Q: How can a binder cover an oily patch of leucine and methionine while also satisfying the acidic side chains around it? That is the problem at this site on a response regulator transcription factor from an Acidobacteriota bacterium.

The target sequence is: MPVRILVADDHPVTRQGVKAILATRPDLEVCCEASDGAEALEGVLKYKPDIVVLDVSMPVMSGFTVAETIALMNLQVHVLLYTMYYSEHLLREAKRVGVQGYVSKTNAARELLQAIDRLVEGKTYFGGESSNTAAQNAGRRPLVL

The starting minibinder is: MKKKKKSLREMVKLLALAAEIRRYLKKLPDVSEEDLSFFGFFKSFNADGDNEEFFENLENFFEKVFKKYNLEKYKKKYEKIKKQ

Structure prediction before any mutation:
Amino acid sequence: MPVRILVADDHPVTRQGVKAILATRPDLEVCCEASDGAEALEGVLKYKPDIVVLDVSMPVMSGFTVAETIALMNLQVHVLLYTMYYSEHLLREAKRVGVQGYVSKTNAARELLQAIDRLVEGKTYFGGESSNTAAQNAGRRPLVL
Amino acid sequence: MKKKKKSLREMVKLLALAAEIRRYLKKLPDVSEEDLSFFGFFKSFNADGDNEEFFENLENFFEKVFKKYNLEKYKKKYEKIKKQ
């Protein structure tokens, strides 16, 4: 069964770019698109995606508010924040909110699929951290090859 | 049955408002984690079922929290959501 993904971004070109990257993988399916934070939450409740790829800056409510609402209700969906502006402040906020992933839009072609694979395995992906720190924060030490 | 369907959009905005209120209250120096335990109510949402009782109790949740804390900004947001 494919991994079902909701893509939430208020910019249609960005959503199409994410869909194009995901379309290179037949094991991934975009089951819903959203153009604001309320649509994202509606889509989570209606379509029950496995992963939400979620822009931070959206009208109606921010991606952080969407992620906080998902956590408050203990919904069974992994949140991957996907933002144009990477910063240490935003990374700290993402971790504090309890999202599973954080990827810069400028690195999407390289990191988006990798982040999704990590989230499917029940691990986290925070782009811009050293690989050693990310492995420790994921809660499991990888075995040597 | 005499149910009125609430729009899904109204419901998700109310859920998001509750999350915003919880975040605000966590920042207050005199509010402990135990004071926030009643937000556990939101974990009773049934993703696969009928949530009419949950949403009825959601309104009671907001009445209780607005009585307990001075949340005028958030009360105005609540009233705006309910009017739409």

A: It takes a match of both shape and charge. Every structure and binding effect discussed here is computed rather than measured. Each mutant is compared with the working design, the best one so far.

Q: What do the binder replacements R22->N and F45->Y do?

A: R22 grazes target L72, and F45 rests on target L45, M73 and L75. Predicted binding is essentially unchanged, so neither is kept. Tyrosine covers the same three residues, probably because the aromatic ring survives.

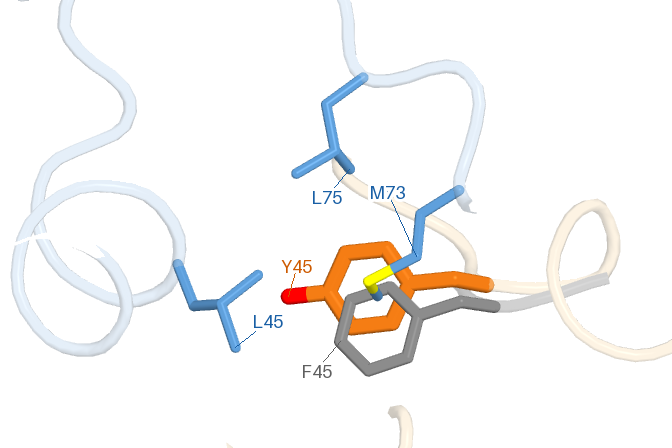
F45->Y beside target L45, M73 and L75, with the old side chain gray, the new one orange and target residues blue. These views use one predicted model apiece and draw its polar contacts as dashes; the description keeps to bonds found in a majority of the models.

Q: And R9->I with D48->Q?

A: R9, in the first helix, forms salt bridges with target D36 and E42, while loop residue D48 pairs with target K48. Predicted binding is far weaker. No reliable pose emerges, perhaps because both charged anchors are gone.

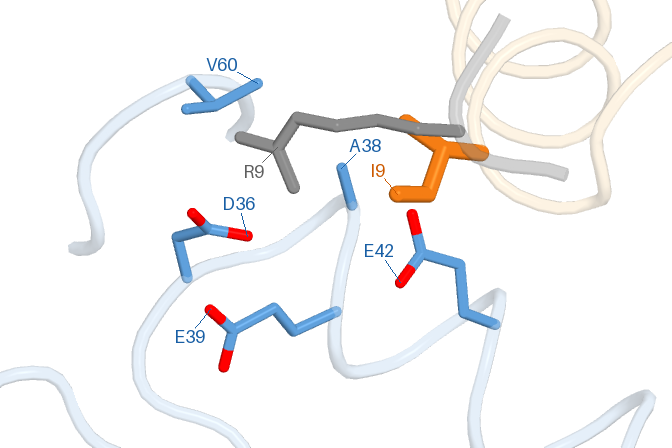
R9->I laid onto the earlier pose, near target D36 and E42.

Q: What about R9->K and R23->W?

A: R9 bridges target D36 and E42, and R23 bridges target E68. This mutant is predicted to bind much more weakly. Both new side chains only brush the target, though binder R22 and K26 take over pairing with target E68. Lysine may lack the reach of arginine's forked tip.

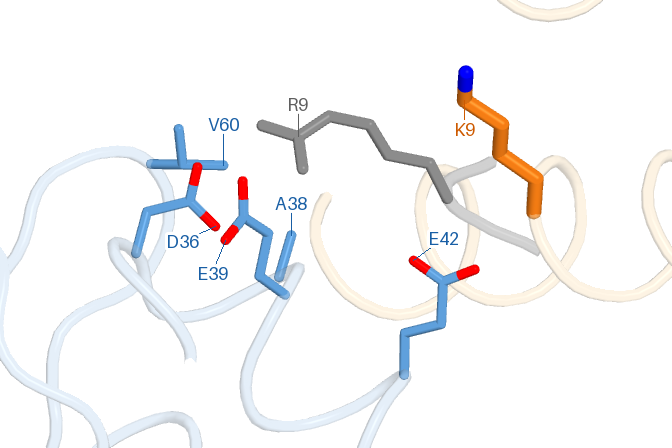
R9->K near target D36, A38 and E42.

Q: How do A16->V, A18->R and R22->Q fare?

A: A16 sits against target M61, while A18 and R22 skim target L72. Predicted binding is greatly reduced. V16 adds contacts with target A38 and V60, and R18 hydrogen-bonds to target T69, but R9 loses target D36. The added bulk may shift the helix.

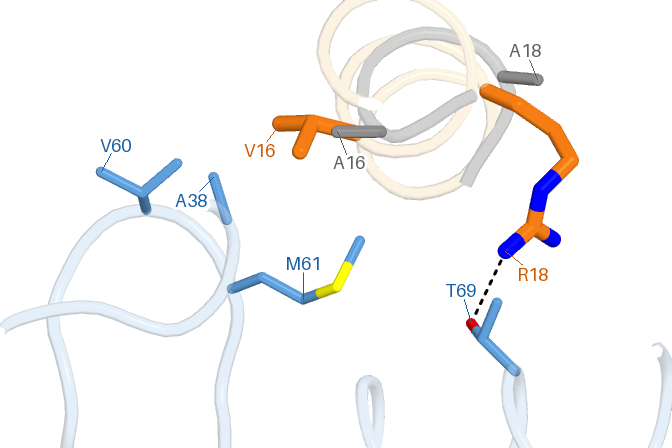
A16->V and A18->R near target V60, M61 and T69, with the old binder laid onto the new pose.

Q: What happens with V12->H, A18->T and F45->M?

A: V12 nestles among target A38, L41 and E42, A18 grazes target L72, and F45 covers the patch around target M73. The set is predicted to impair binding severely. There is no dependable pose, but histidine may be too large and polar for valine's niche.

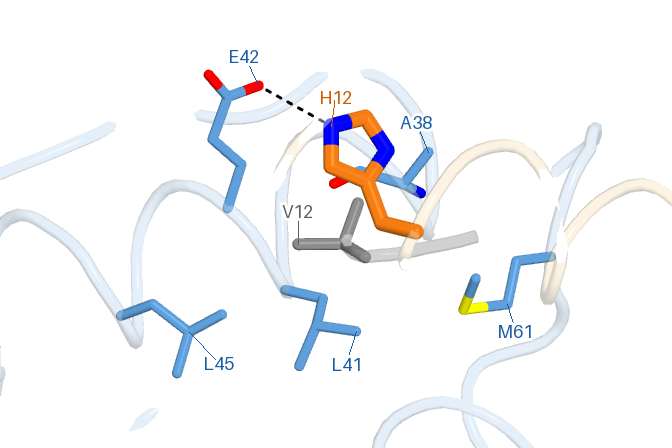
V12->H among target A38, L41 and E42.

Q: And F42->L, F45->Y and A47->V?

A: F42, in the second helix, lies on target L72 and M73. F45 shares target M73, and A47 brushes target K48. Predicted binding is about the same, and the working design stays. L42 retains target L72, Y45 retains target L45 and M73, and V47 makes a backbone hydrogen bond to target K48. Small losses and gains may cancel.

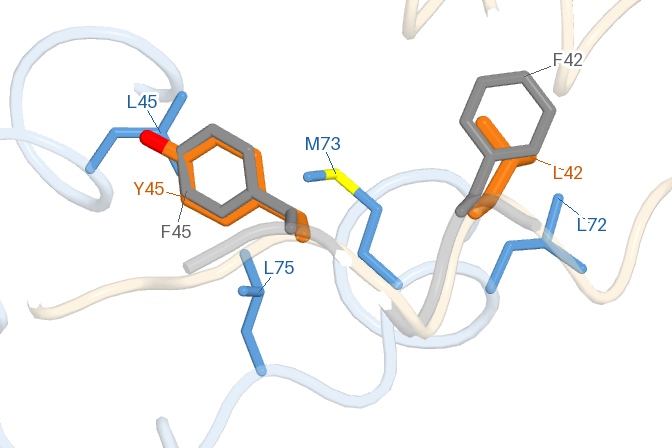
F45->Y and F42->L beside target L45, L72, M73 and L75.

Q: What of E20->S, K43->Y and D48->E?

A: E20 leans on target T65, K43 skims target L72 through N74, and D48 pairs with target K48. Predicted binding is much weaker. S20 hardly reaches its partner, Y43 and E48 find no lasting contact, and F45 slips off target M73 and L75, suggesting a loosened loop.

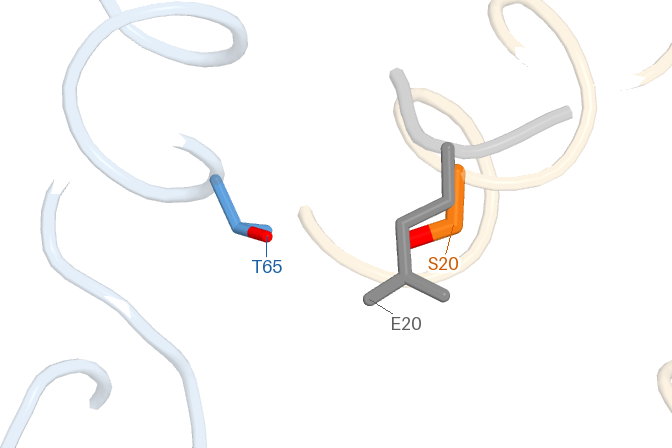
E20->S beside target T65.

Q: Suppose the replacements are R9->D and R23->A?

A: Both arginines pair with target acids. The mutant is predicted to bind far more weakly. A23 has no steady partner, and D9 puts a negative charge beside target E42, which probably repels it.

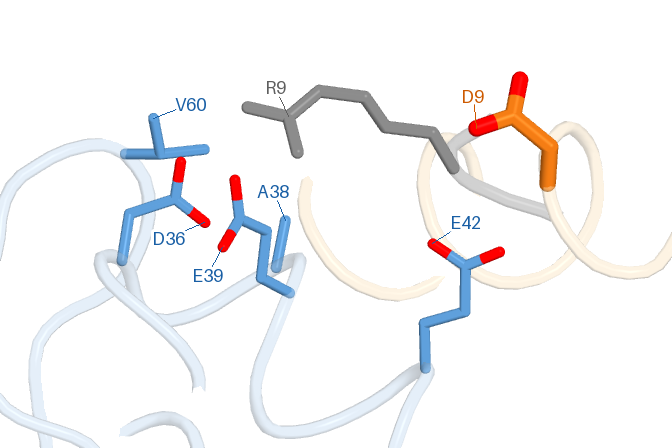
R9->D near target D36, E39 and E42.

Q: And R9->Q with L15->H?

A: R9 holds target D36 and E42, and L15 touches target M73. Predicted binding is sharply reduced, with no trustworthy pose. Lost charge, a polar ring against methionine, or both could be responsible.

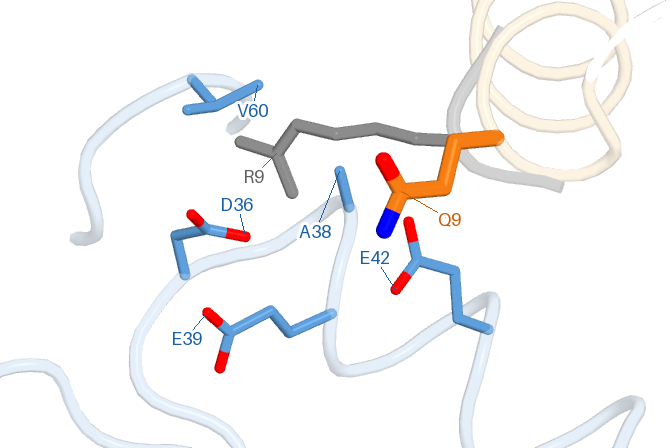
R9->Q laid onto the earlier pose, beside target D36 and E42.

Q: What do L8->K, A19->L and R23->D do?

A: L8 contacts target E42, A19 fits against target E68 and T69, and R23 bridges that same E68. Together they are predicted to impair binding greatly. The pose is uncertain, though crowding at binder position 19 and repulsion at 23 are plausible.

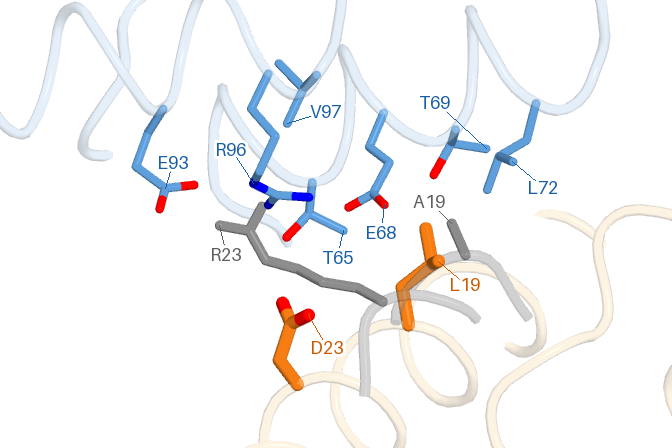
A19->L and R23->D near target E68, T69 and E93.

Q: How about A16->G and A47->I?

A: A16 rests on target M61, and A47 just reaches target K48. This mutant is predicted to bind more tightly and becomes the working design. G16 lightly touches target M61, T65 and T69, I47 settles on target L45, and E20 gains a hydrogen bond to target T65. Glycine may let the helix sit closer while isoleucine buries oily surface, but their effects cannot be separated.

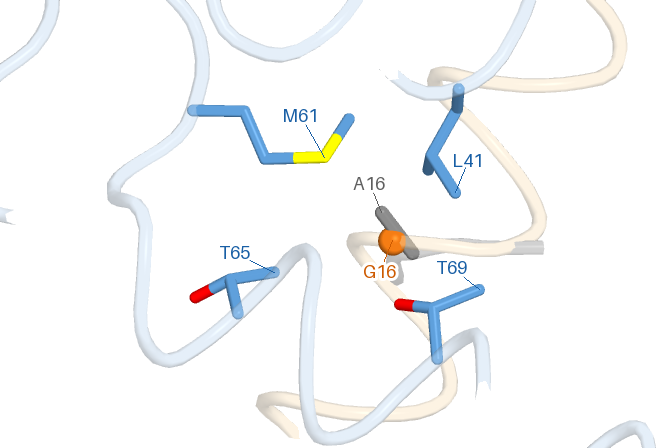
A16->G near target M61, T65 and T69.

Q: From there, what do L15->Q and F42->Y do?

A: Both old residues touch target M73, and F42 also covers target L72. Predicted binding is far weaker. Both newcomers keep target M73, but Y42 leaves target L72, and salt bridges to target E42 and K48 disappear. Polar groups probably suit this greasy surface poorly.

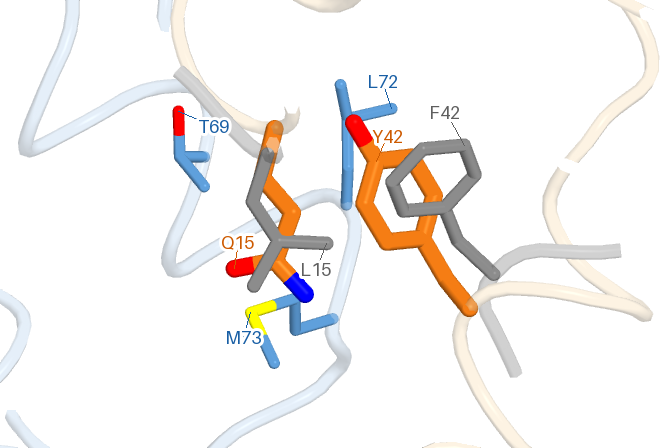
F42->Y and L15->Q beside target T69, L72 and M73.

Q: And R23->P, F42->M and I47->L?

A: R23 bridges target E68 but lies near the positive target R96. F42 covers target L72 and M73, and I47 meets target L45. Predicted binding hardly changes, so none carries forward. M42 and L47 preserve the oily contacts, while P23 only grazes target E68. Losing that bridge may be offset by relief from repulsion.

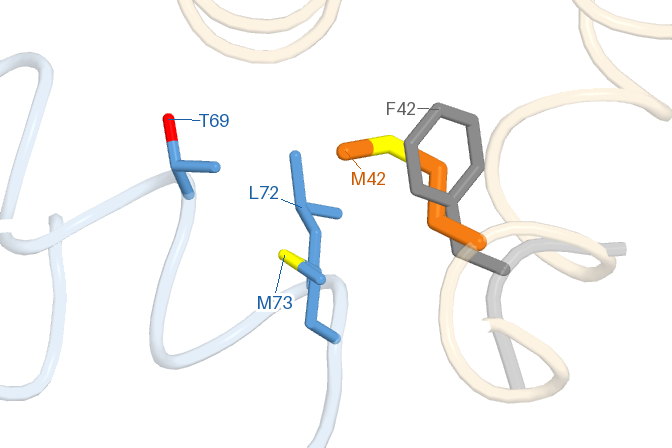
F42->M beside target L72 and M73.

Q: What about L8->K, R9->K and A19->I?

A: L8 and R9 both meet target E42, R9 also bridges target D36, and A19 faces target E68 and T69. The mutant is predicted to bind much more weakly. I19 touches more of the target, but K8 makes only slight contact, K9 has no stable partner, and E20 loses target T65. The lost bridges may outweigh any extra packing.

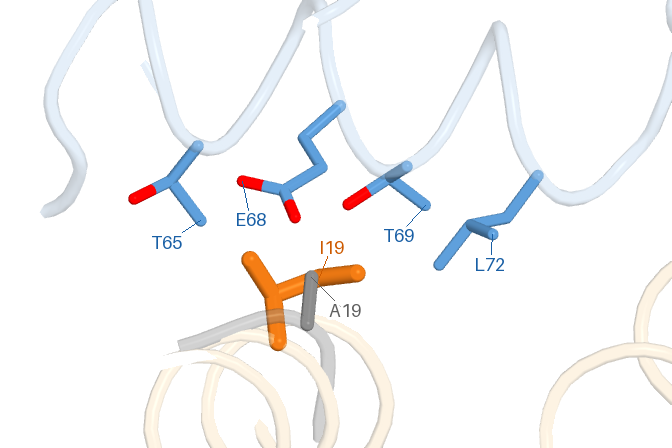
A19->I among target T65, E68, T69 and L72.

Q: How do K13->L, E20->Q and F42->L fare?

A: K13 lies on target V60, E20 hydrogen-bonds to target T65, and F42 covers target L72 and M73. Predicted binding is stronger, and all three join the working design. L13 meets target A38, while Q20 and L42 keep their predecessors' neighbours. Contacts alone do not explain the gain, since binder F39 loses target L72 and D48 loses its bridge. Removing a charge at binder position 13 or 20 may make burial easier.

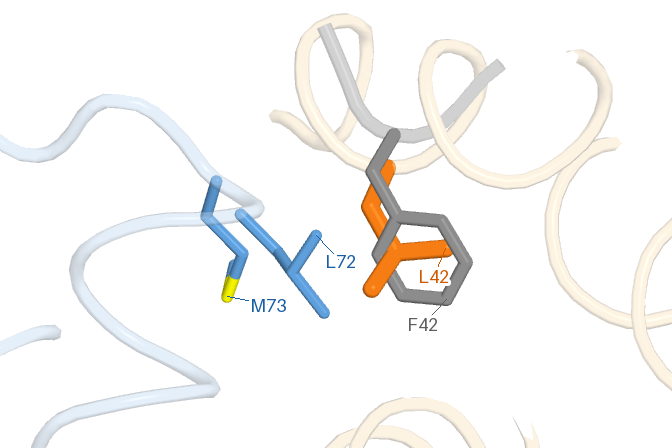
F42->L beside target L72 and M73.

Q: What follows from R9->F, K43->M and F45->S?

A: R9 bridges its two target acids, K43 lies on target M73 and N74, and F45 covers target L45 and M73. Predicted binding is greatly reduced, and no credible pose appears. Removing a charged anchor and an oily one together is a likely cause.

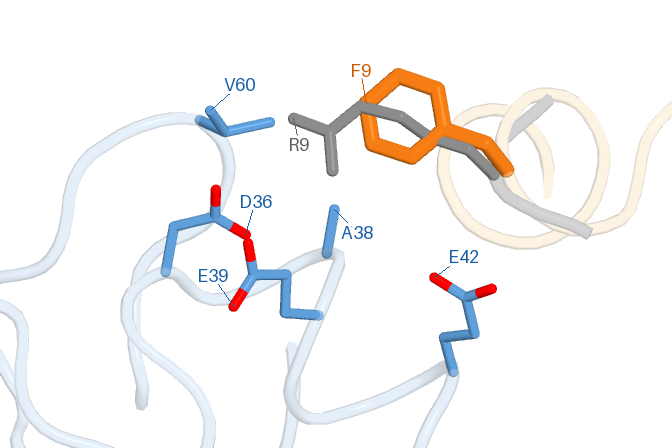
R9->F near target D36, A38 and E42.

Q: And R23->W with I47->W?

A: R23 now bridges target E68 and E93, and I47 touches target L45. The pair is predicted to impair binding. W23 lies on target R96 and W47 spreads over target L45, M73 and L75, but binder A19 and Q20 lose their packing. The large rings may lift the first helix away.

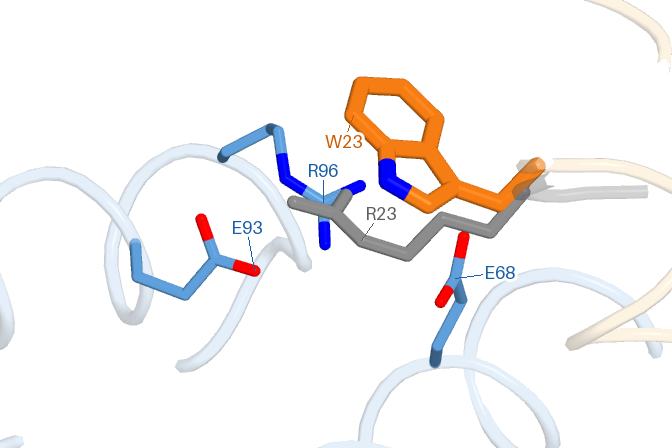
R23->W near target E68, E93 and R96.

Q: What about G16->P and F45->Y?

A: G16 skims target M61, T65 and T69, and F45 rests on target L45 and M73. Predicted binding is far weaker. Y45 keeps those contacts, P16 presses on target L41 and M61, and R9 loses both bridges. Since tyrosine is tolerated in earlier mutants, proline distorting the helix is the likelier cause.

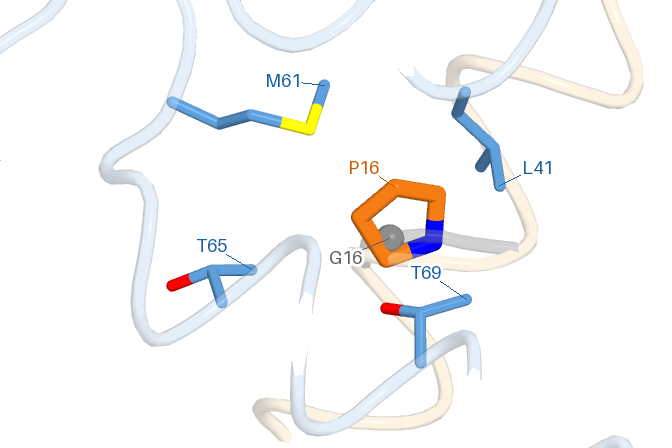
G16->P among target L41, M61, T65 and T69.

Q: And V12->A, L42->S and K43->R?

A: V12 contacts target A38, L41 and E42, while L42 and K43 together span target L72 through N74. This mutant is predicted to bind more weakly. A12 loses target A38, S42 trades packing on target L72 for a hydrogen bond to its backbone, and R43 finds no steady partner. Less oily surface is probably buried.

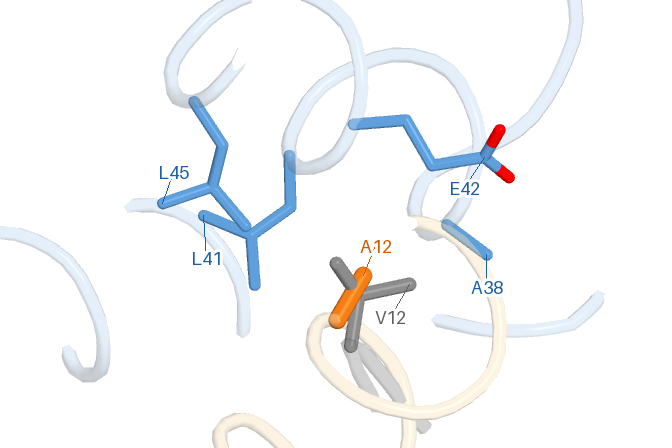
V12->A near target A38, L41 and E42.

Q: Which design comes out best overall?

A: The one carrying K13->L, A16->G, E20->Q, F42->L and A47->I. It is predicted to bind far more tightly than the start, with a confidently modelled interface.

Its sequence is: MKKKKKSLREMVLLLGLAAQIRRYLKKLPDVSEEDLSFFGFLKSFNIDGDNEEFFENLENFFEKVFKKYNLEKYKKKYEKIKKQ

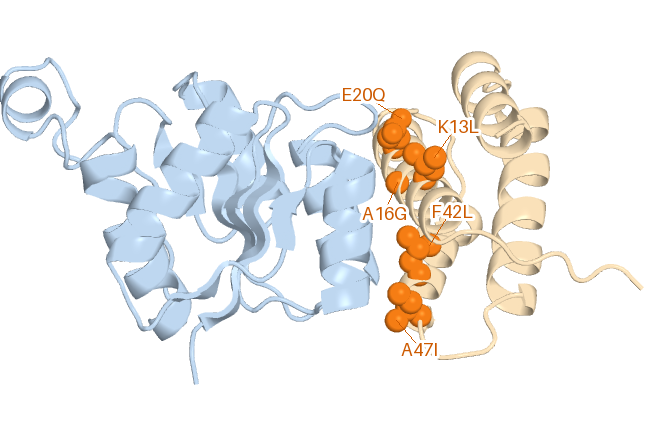
The final complex, with the target pale blue, the binder pale orange and side chains that differ from the start as orange spheres.

Q: So what does this target want from a binder?

A: Replacements always come in groups here, so each preference is an inference. The predictions most consistently favor arginine at binder position 9, facing target D36 and E42. Every mutant lacking it has much weaker predicted binding, even with lysine there.

Along the same helix they favor nonpolar V12, L13 and L15, small side chains at 16 and 19, and Q20 against target T65. Binder R23 pairs with target E68 and E93 but appears less essential than R9. Over target L45, L72 and M73, they favor leucine, methionine or phenylalanine at binder position 42, an aromatic ring at 45, and isoleucine or leucine at 47.

They disfavor polar replacements at binder positions 12, 15 and 42, valine or proline at 16, extra bulk at 19, and tryptophan at 23. Added contacts seem to be worth little when they displace the ones that seat the first helix.